# Antibody mutations at an interface with 2,4-dihydroxyhept-2-ene-1,7-dioic acid aldolase

The target was 2,4-dihydroxyhept-2-ene-1,7-dioic acid aldolase from Alteromonadales, or possibly one domain of it: MKGMVFTEFMDMVEEVFSADILEDIIEKSELPNNGAYTAVGTYSHEEIVTMTANLSQIVDIPVATLLEIFGKHLFARFSERYPAFFADVSEPFEFLKNIDNYIHVEVRKLYPDAELPRFYHQQKSATELTMYYLSSRHFEDLAVGLIMGCLAHFKVTGEVCKTEGKYQGEEAIEITIKLF

The starting antibody Fv, with its heavy chain (HC) and light chain (LC) each numbered sequentially, was: VH: EVQLQESGPSLVKPSQTLSLTCSVTGDSITRHIVSWIRKFPGNKLEYMGYIIYVNFEFYHPSLKSRISITRDTSKNQYYLQLNSVTTEDTATYYCASRQNSVWGAGTTVTVSS VL: DIVLTQSPATLSVTPGDSVSLSCRASQSSADYLHWYQQKSHESPRLLIKYAIQLESGIPSRFSGSGSGTDFTLSINSVETEDFGMYFCQQNKGSSITFGGGTKLEIK

Predicted structure:
């Protein structure tokens, strides 16, 4: 997992909670580098899982909710860093249906060996989209958060729900987005 | 040691807004996520909600339309606002820190004409 | 929402007895279930978090067990200071909810 994910997680904790809470999770997590991540470094995903679990215990908020908060934060940072991806996109479903293209192209340029989640989609109506999340790492709560961040970027409100299911015989998480 | 204390009116008329303050001493509220909980006559507890900073509000579904929780870090205080109260809102109201499970002593609010 | 059903509503015991209090969830709460004690004229006090984790400063005669939908708070050798109300709370559903409570009273 790339160090940018860790630095953005720590930045989210500082902005959304506080610097004091960030300090507490670093101390409790007993990280190999004491939280000294670099954006381009490669680190075990277990370290982010540990920090998230410790944050959950400190603030008494479920890990699923914290990952959704983090996903929303990440999307905001992504939209600030890559404004060109939004130049010709006027609504969230247009962006979300192309998410594999945007994410995979940019990540592969910097990290050719990265293992990436797969997304498929089925648009049911102008106000309903289903996304299928396929990944061995089970970060579907983070994916829900990223989708919520996308809705917020386009200033659209909606409901985002996930359920277990299948896509073409493979196990998947079905993420249903309904715009209001 | 961190301490929480609720303050506000003990009597509110139906249809008015109930406003309560949770004052935190012994530590900065930047270290504390404060929840509001109420206890009805008959010893039933209801978790009203909490906030995480600016954009994350977690409210009981039955209260979402009329509840607001805010804070002021310069005063080291959290606030509860409950609009359009009825006699069914008569309860003892608590604030509590989620991090260390410290509760205020509670304040009893009666909603009556 | 996850509805928590506590039983019994009242439990009358003699000091020294061992007791078990039940909390049943309408849906799986996984391990996001907590137990609180509230004595007369006091604020609630956290006893057990995440179904089994004894909170610091709580006597070891208290223990929690269970998972999913069925949870138990056990008190080995009840002491006179243990009488009061006991509540379970879940933190997994779309909102946080409490059970209706169990009153532990002297026989």
């Amino acid at each position: 997992m790339k160090g940018m994910v860790f630095t953005e997680f720590m930045d989210m904790v500082e902005e959304v909670f506080s610097a004091d809470i960030l300090e507490d999770i670093i101390e409790k997590s007993e990280l190999p580098n004491n939280g000294a991540y670099t954006a381009v470094g490669t680190y075990s995903h277990e370290e982010i899982v540990t920090m998230t679990a410790n944050l959950s215990q400190i603030v008494d908020i479920p890990v699923a909710t914290l990952l959704e908060i983090f996903g929303k934060h990440l999307f905001a940072r992504f939209s600030e860093r890559y404004p060109a991806f939004f130049a010709d996109v006027s609504e969230p479903f247009e962006f979300l249906k192309n998410i594999d293209n945007y994410i995979h192209v940019e990540v592969r340029k910097l990290y050719p060996d990265a293992e990436l989640p797969r997304f498929y989609h089925q648009q049911k109506s102008a106000t309903e989209l289903t996304m299928y999340y396929l990944s061995s790492r089970h970060f579907e709560d983070l994916a829900v958060g990223l989708i919520m961040g996308c809705l917020a970027h386009f200033k659209v409100t909606g409901e985002v729900c996930k359920t277990e299911g299948k896509y073409q015989g493979e196990e998947a998480i079905e993420i249903t987005i309904k715009l209001f | 040691e961190v301490q929480l204390q609720e303050s506000g009116p003990s009597l509110v008329k139906p249809s008015q807004t109930l406003s309560l303050t949770c004052s935190v001493t012994g530590d900065s509220i930047t270290r504390h996520i404060v929840s509001w909980i109420r206890k009805f006559p008959g010893n039933k507890l209801e978790y009203m909600g909490y906030i995480i900073y600016v954009n994350f509000e977690f409210y009981h579904p039955s209260l979402k339309s009329r509840i607001s929780i805010t804070r002021d870090t310069s005063k080291n205080q959290y606030y509860l606002q409950l609009n359009s109260v009825t006699t069914e809102d008569t309860a003892t109201y608590y604030c509590a820190s989620r991090q260390n499970s410290v509760w205020g002593a509670g304040t009893t609010v009666t909603v009556s004409s | 929402d996850i509805v928590l059903t506590q039983s019994p509503a009242t439990l009358s015991v003699t000091p020294g007895d061992s007791v078990s209090l039940s909390c049943r969830a309408s849906q799986s709460s996984a391990d996001y279930l907590h137990w609180y004690q509230q004595k007369s004229h006091e604020s609630p006090r956290l006893l057990i978090k995440y179904a089994i984790q004894l909170e610091s400063g709580i006597p070891s005669r208290f223990s929690g067990s269970g998972s999913g939908t069925d949870f138990t708070l056990s008190i080995n050798s009840v002491e006179t200071e243990d009488f009061g109300m006991y509540f379970c709370q879940q933190n997994k559903g779309s909102s946080i909810t409490f059970g209706g409570g169990t009153k532990l009273e002297i026989k």

All structures and binding effects described here were predicted by computation, and none was measured.

## The surface around target V59 and D60

The first variant carried HC I33→V in CDR-H1, where the isoleucine lay against target F17 and V59. It ranked far worse than the starting sequence, which remained the working design. The variant could not be placed reliably on the target, so its contacts were unknown. Valine is one carbon shorter, and the result suggested that reaching this hydrophobic pair required the full length of isoleucine.

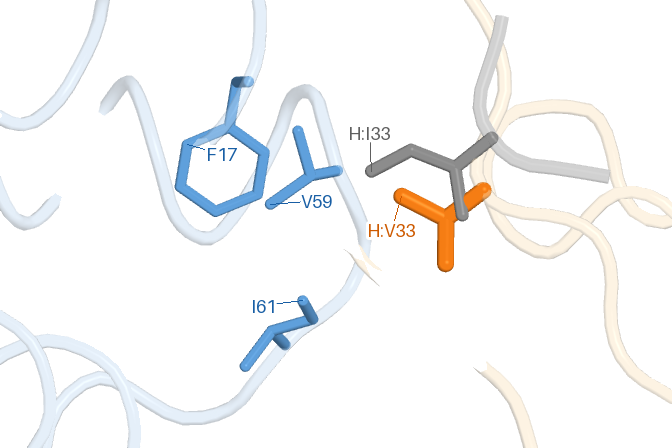
HC I33→V beside target F17, V59 and I61, with the old side chain in gray, the new one in orange and target residues in blue. These views use one predicted model apiece and draw its polar contacts as dashes; some don't hold up in repeat predictions, and the text doesn't count them.

The next variant combined HC I33→L/R98→L. Besides changing the contact with target F17 and V59, it replaced a CDR-H3 arginine that lay against target D60, formed a salt bridge with it and hydrogen-bonded to the backbone of V59 and D60. Predicted binding was greatly reduced, and neither mutation was kept. No dependable binding geometry emerged. Leucine could not supply the arginine's polar bonds, and it branches differently from isoleucine, so either mutation or both may have been responsible.

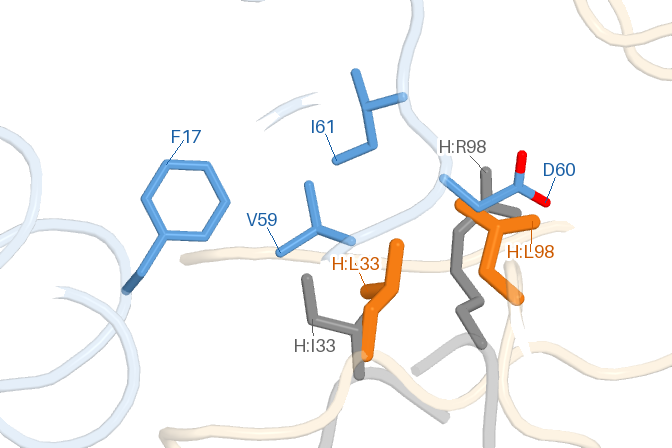
HC I33→L/R98→L, superimposed on the earlier design's pose, with target F17, V59, D60 and I61.

In CDR-L3, LC N91→R replaced an asparagine that hydrogen-bonded to the backbone of target D60 and rested against P62. This variant scored far below the working design, and its position on the target was uncertain. Although a positive charge might seem suited to a site near an aspartate, arginine was probably too long to reproduce the close fit of the small amide.

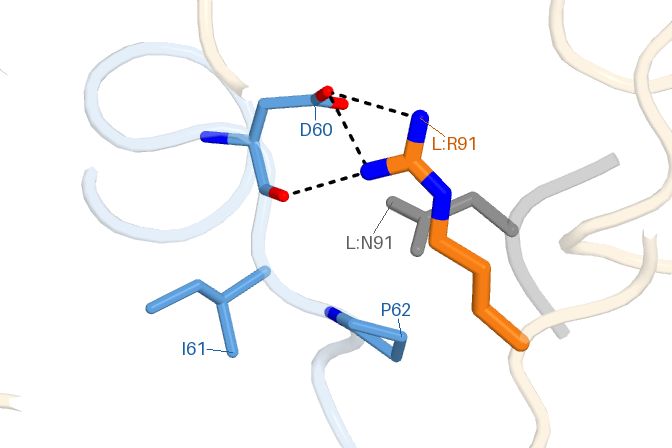
LC N91→R with target D60, I61 and P62.

## CDR-H2 and the patch from target V16 to I61

HC Y50→L exchanged a tyrosine that contacted target I61 for a smaller, aliphatic residue. The variant ranked worse and was set aside. Without a trustworthy model of its complex, the reason could only be inferred: leucine preserved hydrophobic character but may have covered I61 less well than the broad ring.

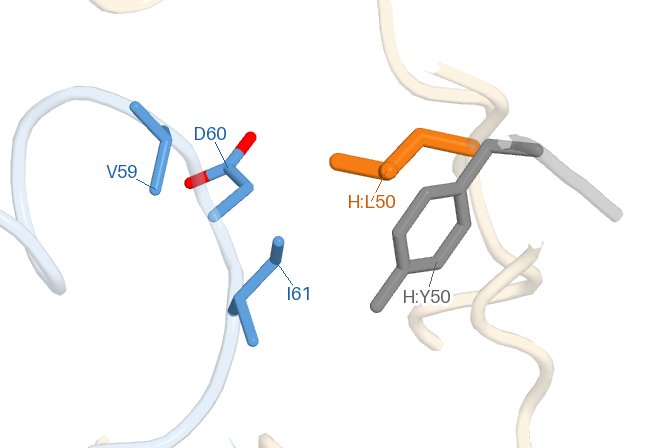
HC Y50→L near target V59, D60 and I61.

HC I52→T altered a side chain nestled among target V16, F17 and I61. Predicted binding fell sharply, leaving the starting sequence in place, and the variant found no well-defined orientation. Threonine retains the branching of isoleucine but is shorter and carries a hydroxyl. It probably gave up nonpolar contact while bringing a polar group into surroundings poorly able to satisfy it.

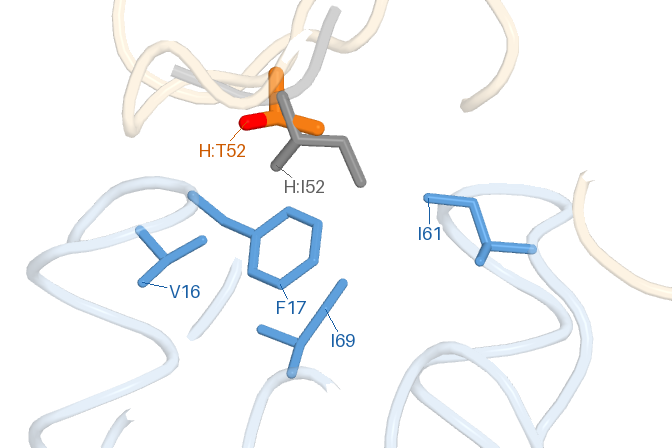
HC I52→T, overlaid on the earlier design's pose, with target V16, F17, I61 and I69.

At the adjacent position, HC Y53→R replaced a tyrosine whose only partner was target V16. The variant ranked better and became the working design. The arginine kept the V16 contact and added a hydrogen bond to the backbone of target E15. Its aliphatic stem could apparently stand in for the ring while its polar tip reached a further partner. The modelled bond was to the main chain, so the gain could not simply be read as a salt bridge with the glutamate.

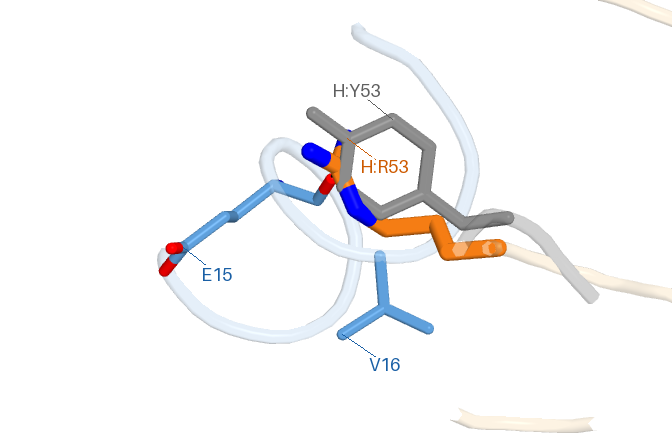
HC Y53→R beside target E15 and V16.

## The light chain along target S56 to V63

LC Y50→R changed a CDR-L2 tyrosine that, in the working design, only grazed target S56, Q57 and D60. Predicted binding was improved, and the mutation was carried forward alongside HC R53. The new arginine itself made only faint contact with S56 and Q57, which did not explain the gain. However, the neighboring framework residue LC K49 acquired a hydrogen bond to the backbone of target Q57, so the benefit may have been indirect.

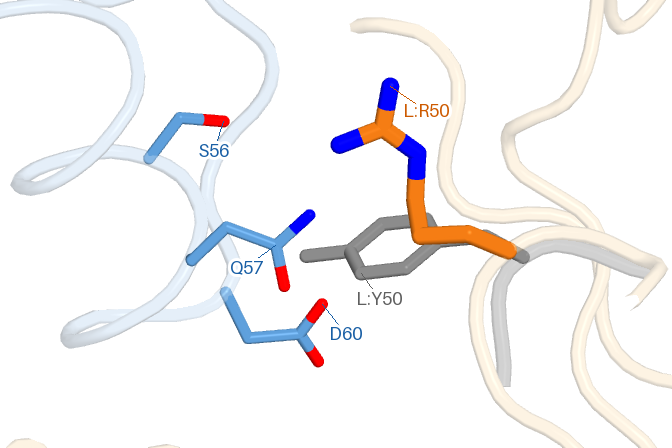
LC Y50→R with target S56, Q57 and D60.

LC N91→T was applied to an asparagine that by then hydrogen-bonded to both the backbone and the side chain of target D60. It scored far below the working design and was discarded, with no reliable complex to inspect. Since both a longer charged residue and a shorter polar one had fared badly here, the position appeared to depend on the particular reach and bonding geometry of asparagine.

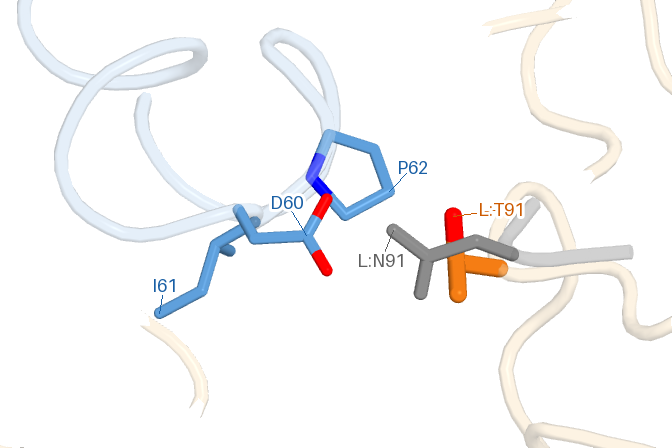
LC N91→T near target D60, I61 and P62.

In CDR-L1, LC H34→Y replaced another hydrogen-bonding partner of target D60. The variant ranked far worse, and the histidine was retained. Tyrosine still bonded to D60, and HC Q99 gained contact with the same aspartate. Elsewhere, LC N91 lost its bond to the D60 side chain, LC K49 lost its bond to the Q57 backbone, and HC F56 lost contact with target K72. The larger ring had probably preserved its own bond at the cost of shifting the surrounding interface.

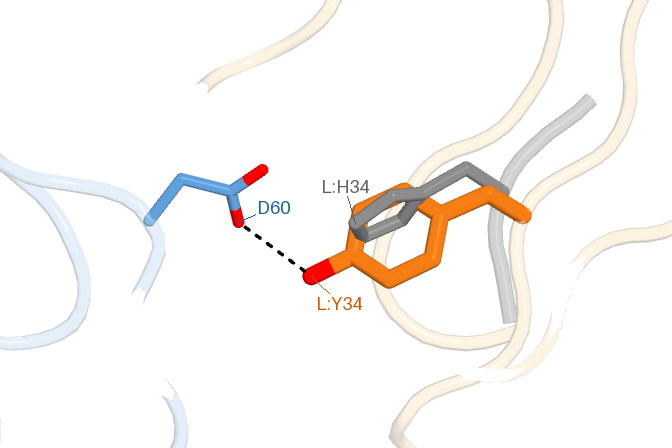
LC H34→Y with target D60.

## The acidic edge at target D20 and D24

HC R31→Y/Q99→E changed two heavy-chain loops together. R31, in CDR-H1, lay against target D20 and formed a salt bridge with it, whereas Q99, in CDR-H3, merely brushed target I21, I58 and V59. Predicted binding was much reduced, and the pair was dropped. No convincing arrangement of the complex was obtained. Removing a positive charge and adding a negative one plausibly disfavored this acidic surface, although the two effects could not be separated.

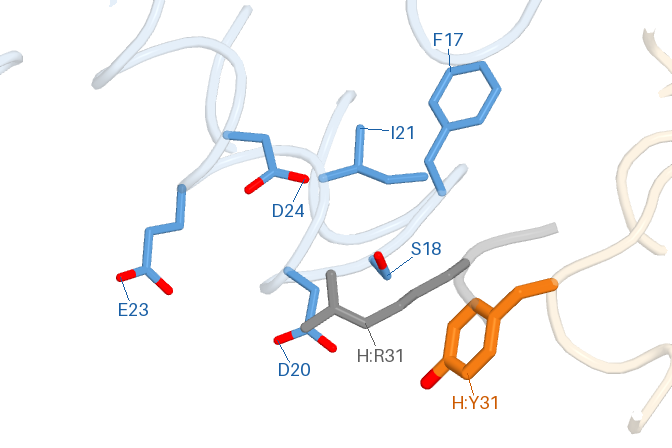
HC R31→Y, one of the paired mutations, with target F17, S18, D20, I21, E23 and D24.

HC R31→G/F56→I removed the same salt-bridging side chain and replaced a CDR-H2 phenylalanine that spanned target V16, I69 and K72. This combination also scored far below the working design, which stayed unchanged. Its placement was unresolved. Glycine offered nothing to pair with D20, and isoleucine presented less surface than the aromatic ring, but neither loss could be singled out as the cause.

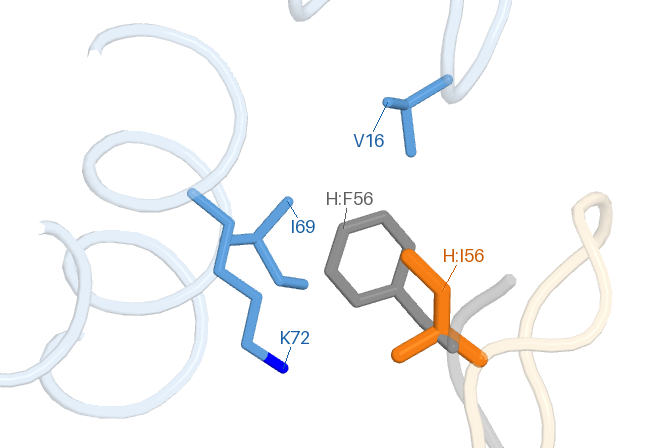
HC F56→I, one of the paired mutations, with target V16, I69 and K72.

HC R31→Y/LC R50→A paired a change at the D20 salt bridge with truncation of the arginine that skimmed target S56 and Q57. The variant ranked worse and was not adopted. HC Y31 lay against target I21 instead of D20, LC A50 had no consistent partner, and LC Y32 lost a hydrogen bond to the backbone of target V63. The new nonpolar contact apparently did not compensate for these losses. The decline was milder than with HC R31→Y/Q99→E, hinting that the glutamate had been harmful, though neither variant tested the tyrosine alone.

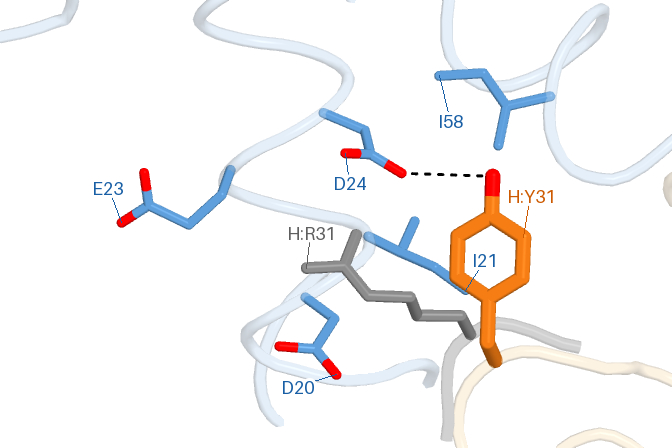
HC R31→Y, one of the paired mutations, with target D20, I21, E23, D24 and I58.

HC Q99→R/LC K92→Y replaced two loosely engaged residues, the glutamine near target I21, I58 and V59, and a CDR-L3 lysine at the fringe of target P62. The variant scored above the working design, and both mutations were carried forward. HC R99 formed a salt bridge with target D24 and lay along I58, while LC Y92 remained only marginally in contact with P62. The arginine offered the more visible explanation, matching a charged tip to the acid and a nonpolar stem to the isoleucine, but its contribution was not isolated.

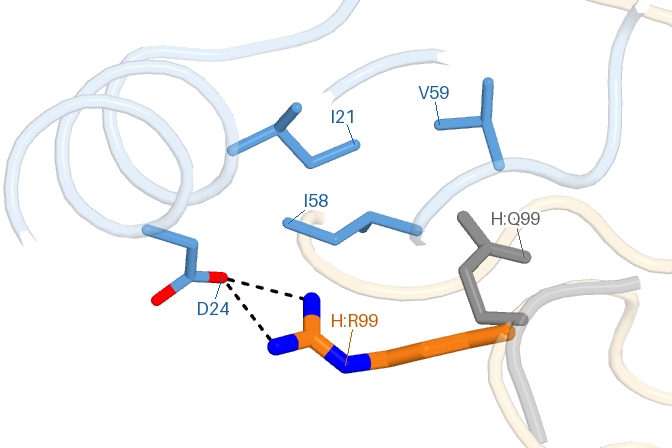
HC Q99→R, one of the paired mutations, with target I21, D24, I58 and V59.

## The heavy chain beside target D60 and T65

HC R98→N shortened the arginine that lay against target D60 and hydrogen-bonded to the backbone of V59 and D60. Predicted binding was strongly reduced, so the arginine stayed. Asparagine scarcely reached either residue, and LC H34 also lost its bond to D60. Polarity alone thus seemed insufficient. Consistent with the earlier variant containing leucine here, the site probably required a long hydrogen-bond donor, which may also have steadied D60 for the light chain.

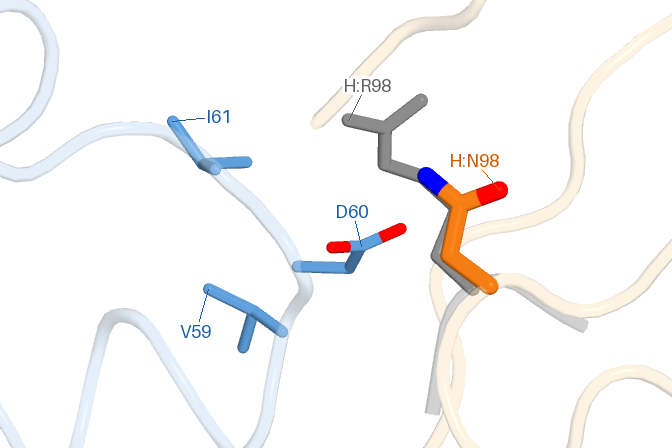
HC R98→N with target V59, D60 and I61.

HC F58→R replaced a CDR-H2 phenylalanine resting against target T65. It ranked far worse and was not kept, and the model gave no secure placement. A flexible, charged side chain was probably a poor substitute for a flat ring against this uncharged residue.

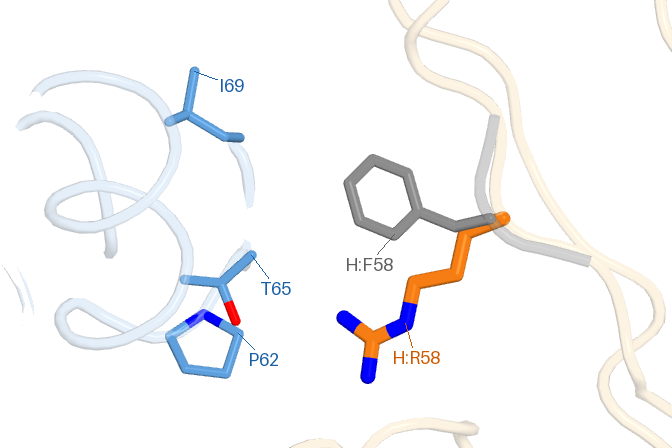
HC F58→R near target P62, T65 and I69.

## The assembled interface

The best design carried HC Y53→R/Q99→R and LC Y50→R/K92→Y. It ranked far better than the starting antibody, although its interface was predicted with only moderate confidence.

Its sequence was: VH: EVQLQESGPSLVKPSQTLSLTCSVTGDSITRHIVSWIRKFPGNKLEYMGYIIRVNFEFYHPSLKSRISITRDTSKNQYYLQLNSVTTEDTATYYCASRRNSVWGAGTTVTVSS VL: DIVLTQSPATLSVTPGDSVSLSCRASQSSADYLHWYQQKSHESPRLLIKRAIQLESGIPSRFSGSGSGTDFTLSINSVETEDFGMYFCQQNYGSSITFGGGTKLEIK

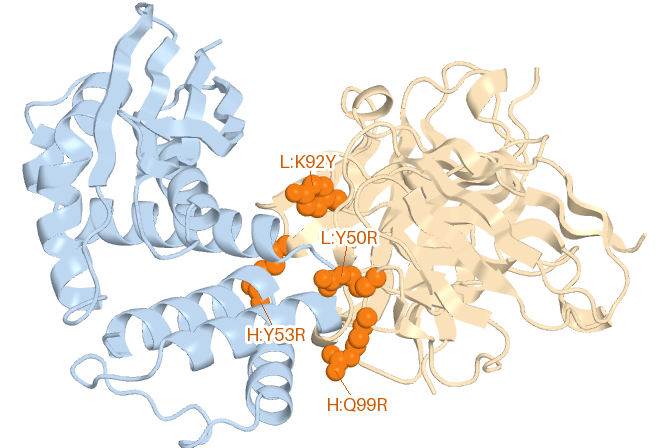
The whole final complex, with the target in pale blue, the antibody in pale orange and the side chains that differ from the start as orange spheres.

The predictions favored a closely fitted hydrophobic center. Target V16, F17, V59 and I61 were covered by HC I33, Y50 and I52, where smaller or more polar replacements ranked worse. Beside these, the aromatic rings of HC F58 and F56 met target T65 and the V16, I69 and K72 surface, respectively, although F56 was never changed alone. Target D60 was the polar anchor, best served by a long donor at HC R98 and compact hydrogen-bonding residues at LC H34 and N91.

The room for improvement lay in loosely engaged positions around this center. The predictions favored arginine at HC 53, reaching the target backbone at E15 and F17, and, for less direct reasons, at LC 50. On evidence from paired mutations, they also favored arginines at HC 31 and 99, facing target D20 and D24. Arginine was nevertheless disfavored in place of the well-fitted LC N91 and HC F58. The changes to avoid, by these predictions, were shrinking the central hydrophobic residues, altering the length of the side chains around D60, and probably removing positive charge or adding negative charge opposite the acidic edge.